Side-chain recognition between a nanobody and D,D-heptose 1,7-bisphosphate phosphatase

A lysine carried on a helix stands out in a site built mostly from loops, where charged, aromatic and aliphatic side chains mingle. The site belongs to bacterial D,D-heptose 1,7-bisphosphate phosphatase, and the binder is a nanobody (VHH). All structures and effects on binding described here are inferred by computation, not measured.

Target sequence: MENQAGFGGLNIMKNEKNKCVFLDRDGVLIKDVSYLKNPDDIFILPGTIDALKYFKINGFLLIIVTNQAGIAKGFFNMDDLAAVNGRLLKIYESVGIAIDDLYFCPHHENGIVEPYNIKCACRKPNTEMIMNGVRKFGIDVGKSFMVGDKDSDIILAKNSGLSSFYVRNSMYEHDESIIPDFYVRDLKEVSQIIANLV

Starting nanobody: QVQLQESGGGLVQPGGSLRLSCAASGFTFSKSEMYWVRQAPEKGLEWVSVIVHIEGTTYYADSVKGRFTVSRDNAKNTLYLQMNSLKPEDAAQYYCAKENGGGSGSIKLVRGQGTQVTVSS

Backbone model:
Amino acid sequence: MENQAGFGGLNIMKNEKNKCVFLDRDGVLIKDVSYLKNPDDIFILPGTIDALKYFKINGFLLIIVTNQAGIAKGFFNMDDLAAVNGRLLKIYESVGIAIDDLYFCPHHENGIVEPYNIKCACRKPNTEMIMNGVRKFGIDVGKSFMVGDKDSDIILAKNSGLSSFYVRNSMYEHDESIIPDFYVRDLKEVSQIIANLV
Amino acid sequence: QVQLQESGGGLVQPGGSLRLSCAASGFTFSKSEMYWVRQAPEKGLEWVSVIVHIEGTTYYADSVKGRFTVSRDNAKNTLYLQMNSLKPEDAAQYYCAKENGGGSGSIKLVRGQGTQVTVSS
């Protein structure tokens, strides 16, 4: 018999905090096509569904954190983003995966669309999206991970106290002085490494 | 170090055409989305066009759609802007640009010296 998730109100959990895998969307969960607008263009990357199921079975919360500067730049709007993210969550639900939350940053200081053309606290590598999840779900960052395919995800993890997985990505330049805790090829390898840590 | 060198500007009559080039070095051009921006006197930088590195998708400001075409040649590390049906309001210093940075500081827009486009009525 599994207790209701031991988040704050359960006496038998004694102040234990939750563990989480924070996930970038593009290049980690789905193919990165730059400024994805059409839900029909979603391509689930191989091995990710099995990895997400592994994380849930092993007690991890799953939270997506994604920069979506296309809104500030005028390449798509909030309705387009909601349609893409909604389709993705529905795909996961159809295979038994409940994503616990999704945070996005619509801002970019070089954008053209008000009110999104600002410098903000939520655009990675700034930590607001992580901190919102940590506060909302009582997350122990020391037992938690950030998975991303960009240098900003590595820096985000460092700034947030998370262990980092960098998904190698030939599409983006990587500054070798920015060192993740782990280099991986995909989310399947993340699940394999996490299995060996416990 | 990122280096960007624009060329191909000049004086043209309304309705005329120009082709701008941007030679790039000091970064992996084929992995970078590249921008054209412009600045007219007493105005801030205006976004003109972007070409992404994935699949070569292009975006344009509404003011130039249908008249301007951005393209790239990754083998030559060169970005192009074909400007047709030029209007007086297109007169500006044109820059190619890329976003640089991503740490805890601000994202910086790196651009070259620019090339002047003048449209005389």

Residues are numbered sequentially along each chain, not by an antibody scheme. Each variant is made from the current lead and compared with it. The first lead is the starting nanobody, which the model cannot place on the target with confidence.

1. Thr57Lys, in the binder's CDR2, is far superior by the score. The nanobody now takes a defined position, with Lys57 hydrogen bonded to the backbone of target Val33 and Ser34. Lysine's long chain and terminal amino group probably reach backbone oxygens that threonine cannot, although the start offers no reliable structure for comparison. This variant becomes the current lead.

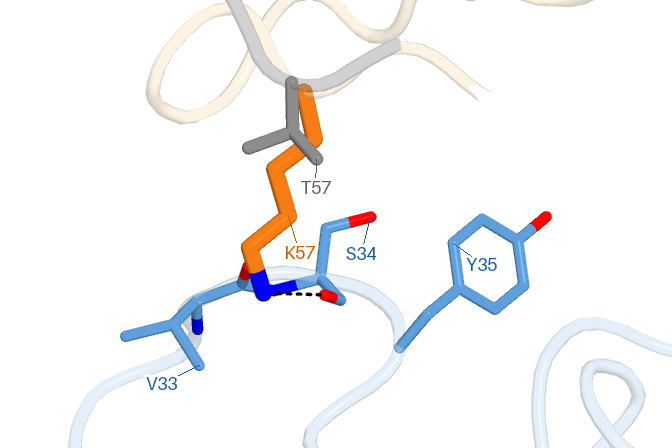
Thr57Lys beside target Val33, Ser34 and Tyr35, with the old side chain in gray, the new one in orange and target residues in blue. Only one of the repeated predictions is pictured each time, with dashes for its possible hydrogen bonds; the discussion ignores those that don't recur across predictions.

2. With Lys31Ser in CDR1, the nanobody is much less likely to bind, by the model. In the lead, Lys31 lies against target Tyr172 and Glu173, whereas the serine variant has no dependable placement. Lysine offers a run of methylene groups to an aromatic ring and a positive charge to an acidic neighbour, and serine plausibly fares worse because it supplies neither. Lys31 stays.

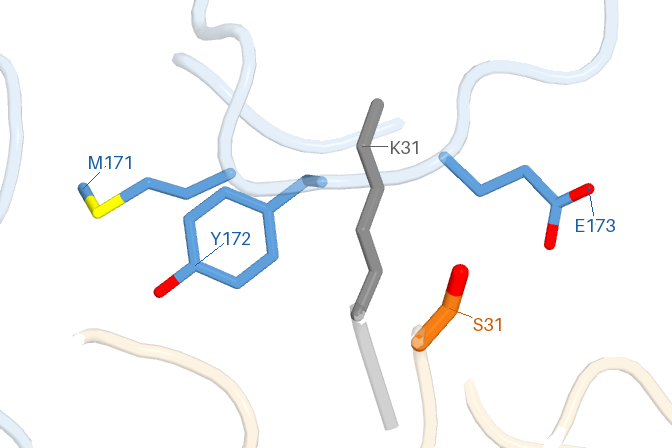
Lys31Ser with target Met171, Tyr172 and Glu173.

3. The CDR2 swap Tyr59Ile is expected to give a much weaker binder. Tyr59 rests against the rings of target Tyr35 and Phe75, while isoleucine reaches only Phe75. Nearby, binder Ile54 loses contact with target Asp32 and Tyr172, and binder Glu55 with target Val33. A broad, flat ring seems to span this aromatic patch better than a branched aliphatic group does. The lead is unchanged.

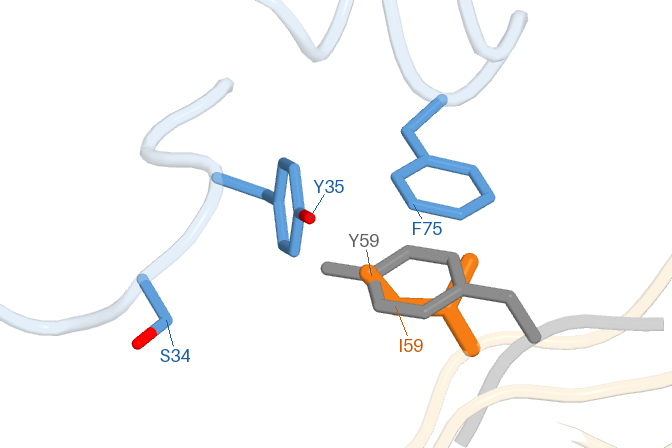
Tyr59Ile with target Ser34, Tyr35 and Phe75.

4. Gly103Leu and Ser104Asp, made together in CDR3, yield a variant that is superior by the score. Gly103 only grazes target Pro125 and Ile155, but leucine settles against Ile155. Ser104 brushes target Pro125 and Asn126, and aspartate keeps just the faint contact with Asn126. Elsewhere, binder Val52 gains contact with target Ser34, and the backbone of binder Ile107 loses its hydrogen bond to target Asn110. The new hydrophobic pairing is a plausible source of the gain, but neither swap is tested alone. Both pass into the new lead.

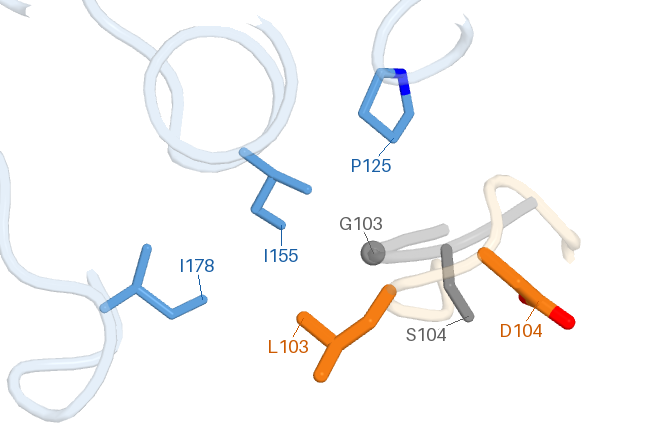
Gly103Leu and Ser104Asp with target Pro125, Ile155 and Ile178.

5. Glu99Gln, in CDR3, is far inferior by the score. Glu99 forms a salt bridge with target Lys73, the helix lysine, and a hydrogen bond with target His108. With glutamine, the model no longer settles on a binding arrangement. Because the amide is nearly the same size as the carboxylate, the result points to a need for negative charge opposite Lys73. The lead keeps its glutamate.

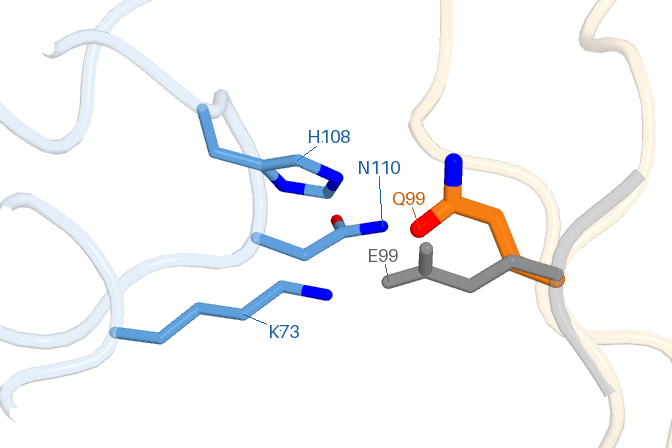
Glu99Gln, laid onto the earlier design's pose, with target Lys73, His108 and Asn110.

6. Combining Asp104Leu with Ile107Leu in CDR3 makes binding much less likely, by the model. Leu104 has no lasting contact with the target, where aspartate lightly touches Asn126. Like isoleucine, Leu107 lies against target His108 and Arg123 and makes a backbone hydrogen bond to Glu109, but it loses the packing against Glu109. Binder Val52 also parts from target Ser34. The cost could come from an unpartnered hydrophobic group at 104, from altered branching at 107, or from both. Neither swap is kept.

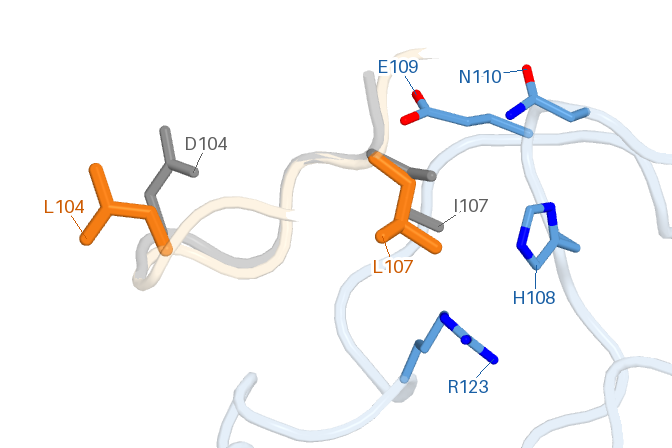
Ile107Leu and Asp104Leu with target His108, Glu109, Asn110 and Arg123.

7. His53Asn, in CDR2, is about level with the current lead by the score. Asparagine preserves histidine's hydrogen bond to the backbone of target Met171 and its packing against that residue, but gives up target Tyr172. Binder Ile54 and Glu55 also shed the same contacts as in variant 3. Their loss costs little here, which suggests that the penalty for Tyr59Ile arises mainly at position 59 itself. His53 remains in the lead.

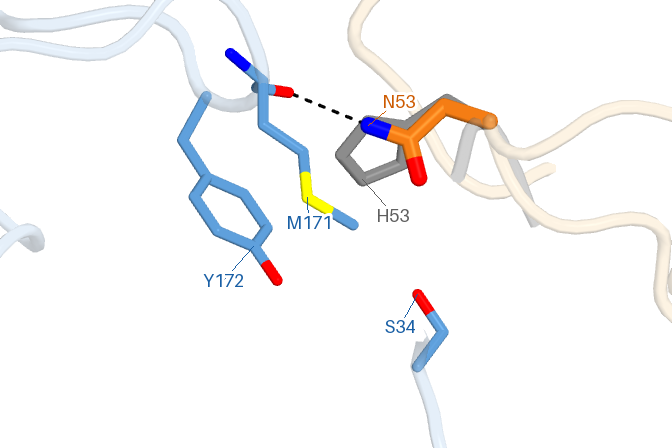
His53Asn with target Ser34, Met171 and Tyr172.

8. A nanobody carrying Tyr59Ala in CDR2 is expected to be a far weaker binder. Alanine still meets target Phe75 but not target Tyr35, and binder Ile54 again separates from target Asp32 and Tyr172. A small and a bulky aliphatic replacement thus miss the same ring, supporting the inference that position 59 needs to engage both aromatic partners. Tyrosine is retained.

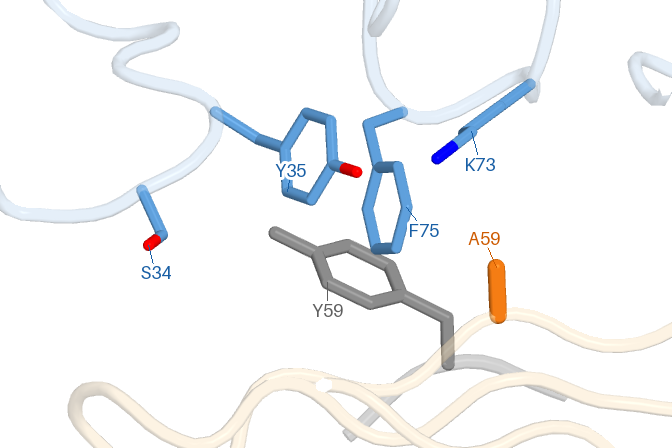
Tyr59Ala with target Ser34, Tyr35, Lys73 and Phe75.

9. Val52Thr, in CDR2, makes the nanobody more likely to bind, by the model. Both side chains sit against target Ser34 and Tyr35. Meanwhile, binder Trp47 in the framework loses contact with target Ile112, and binder Ile54 with target Ser34. Threonine keeps valine's shape while trading a methyl for a hydroxyl, which may suit these partly polar neighbours, but the contacts do not explain the gain. This variant becomes the current lead.

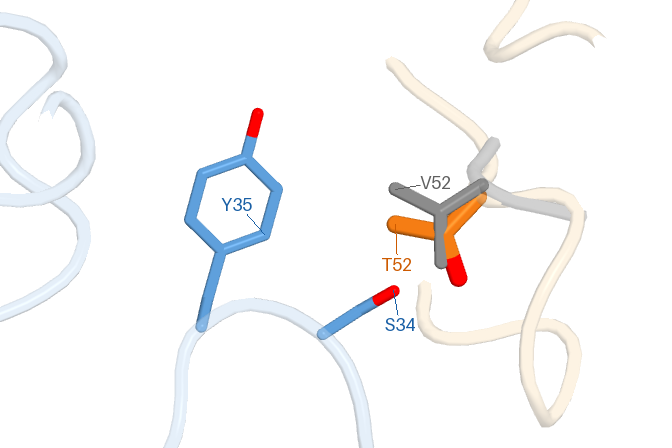
Val52Thr with target Ser34 and Tyr35.

10. The CDR3 swap Ile107Thr leaves expected binding about the same. Threonine keeps the packing against target His108 and Glu109 and the backbone hydrogen bond to Glu109. It loses target Arg123 but adds a backbone hydrogen bond to target Asn110. Unlike leucine, threonine shares isoleucine's branch at the beta carbon, so shape may matter more here than hydrophobicity, though the paired swaps of variant 6 leave this uncertain. The lead keeps Ile107.

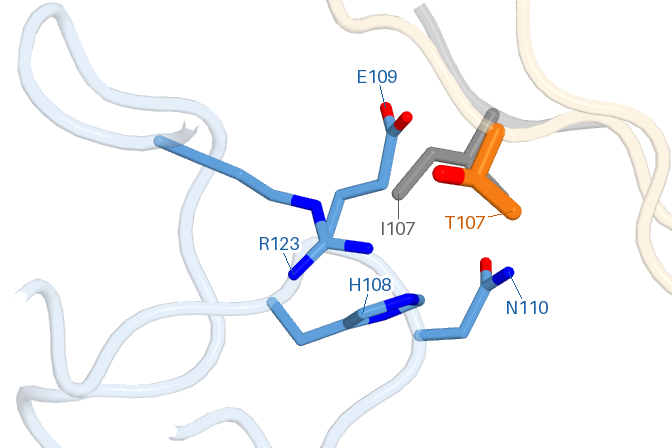
Ile107Thr with target His108, Glu109, Asn110 and Arg123.

11. Thr28Gly, in CDR1, is neither superior nor inferior by the score. Threonine lies against target Glu173 and hydrogen bonds to it through both side chain and backbone. Glycine retains only the backbone bond. The side chain therefore seems to add little, perhaps because water can serve the glutamate about as well. The swap is not carried forward.

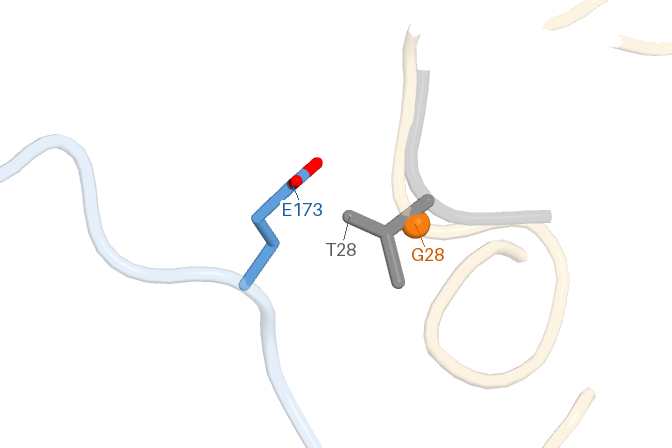
Thr28Gly with target Glu173.

12. With Leu103Met in CDR3, the variant is about as likely to bind as the lead, by the model. Methionine takes over leucine's contact with target Ile155, and binder Trp47 regains target Ile112. The nonpolar surface of Ile155 appears to accept a flexible, unbranched partner as readily as a branched one. Leucine stays.

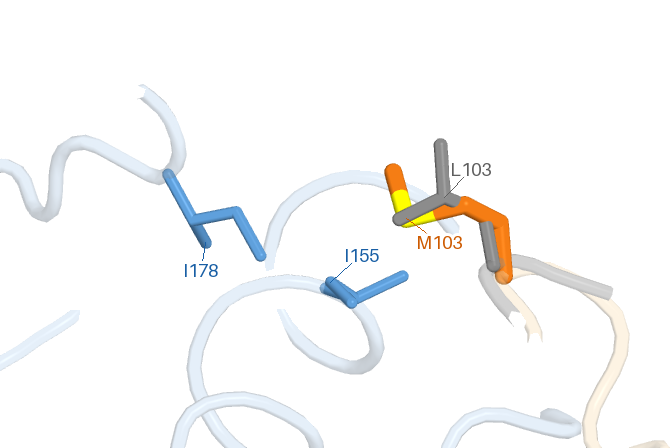
Leu103Met with target Ile155 and Ile178.

13. Leu103Phe, at the same position, is on a par with the lead by the score. The larger ring keeps the contact with target Ile155 and extends to target Ile178, yet the added reach brings no evident benefit. With leucine, methionine and phenylalanine faring alike, this patch seems undemanding about the shape of a hydrophobic side chain. The lead stands.

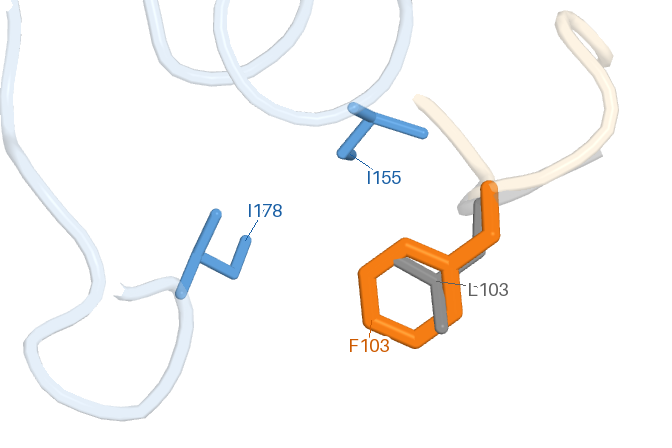
Leu103Phe with target Ile155 and Ile178.

14. Thr28Ala, in CDR1, is expected to bind about as strongly as the current lead. Alanine lacks threonine's hydroxyl bond to target Glu173 but keeps the backbone bond and the packing, while binder Trp47 picks up target Ile112. As with glycine, the hydroxyl appears dispensable. Thr28 is left in place.

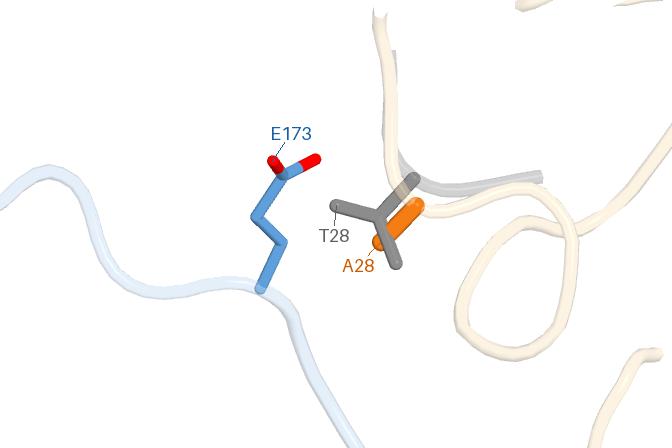
Thr28Ala with target Glu173.

15. Phe27Trp, also in CDR1, makes no appreciable difference by the score. Either ring only skims target Glu173. Binder Trp47 gains contact with target Ile112, and binder Thr28 loses its packing against Glu173. Position 27 seems to lie at the margin of the interface, where a larger ring finds nothing more to engage. The swap is not adopted.

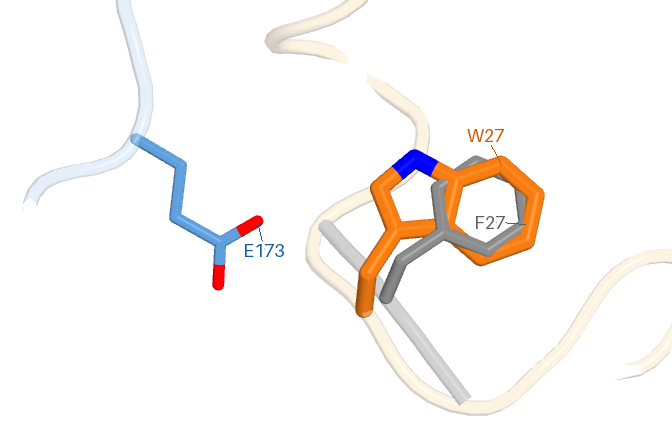
Phe27Trp with target Glu173.

The best design overall is variant 9, which carries Val52Thr, Thr57Lys, Gly103Leu and Ser104Asp. It is far superior to the start by the score, and its interface is predicted with confidence.

Final nanobody: QVQLQESGGGLVQPGGSLRLSCAASGFTFSKSEMYWVRQAPEKGLEWVSVITHIEGKTYYADSVKGRFTVSRDNAKNTLYLQMNSLKPEDAAQYYCAKENGGLDGSIKLVRGQGTQVTVSS

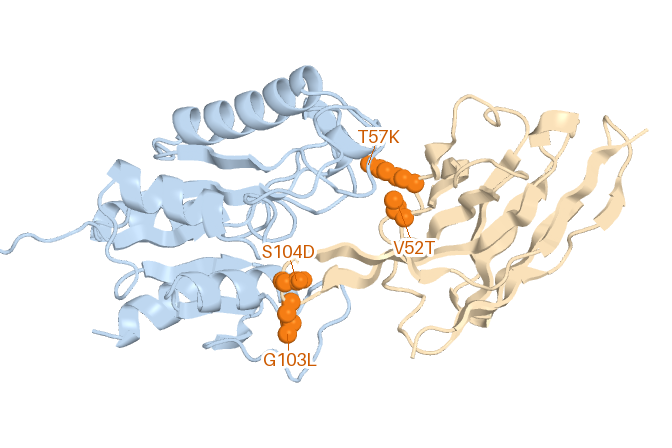
The whole final complex, with the target in pale blue, the binder in pale orange and the side chains that differ from the start as orange spheres.

Against this target, the predictions favor a binder that meets Lys73 with negative charge. Binder Glu99 forms a salt bridge there and hydrogen bonds to target His108 and Asn110. Binder Glu33 and Tyr35 also engage the lysine, though no variant tests them. The predictions further favor an aromatic ring at binder position 59 spanning target Tyr35 and Phe75, a lysine at 57 reaching the backbone of target Val33 and Ser34, and a lysine at 31 lying along target Met171, Tyr172 and Glu173.

Smaller predicted gains come from threonine over valine at binder position 52, and from Leu103 together with Asp104. Methionine or phenylalanine serves about equally at 103, facing target Ile155. The model also tolerates asparagine at binder position 53, threonine at 107, glycine or alanine at 28, and tryptophan at 27.

The changes to avoid in the binder, by these predictions, are neutralizing Glu99, putting short polar side chains in place of Lys31 or Lys57, exchanging Tyr59 for an aliphatic residue, and placing leucines at 104 and 107 together.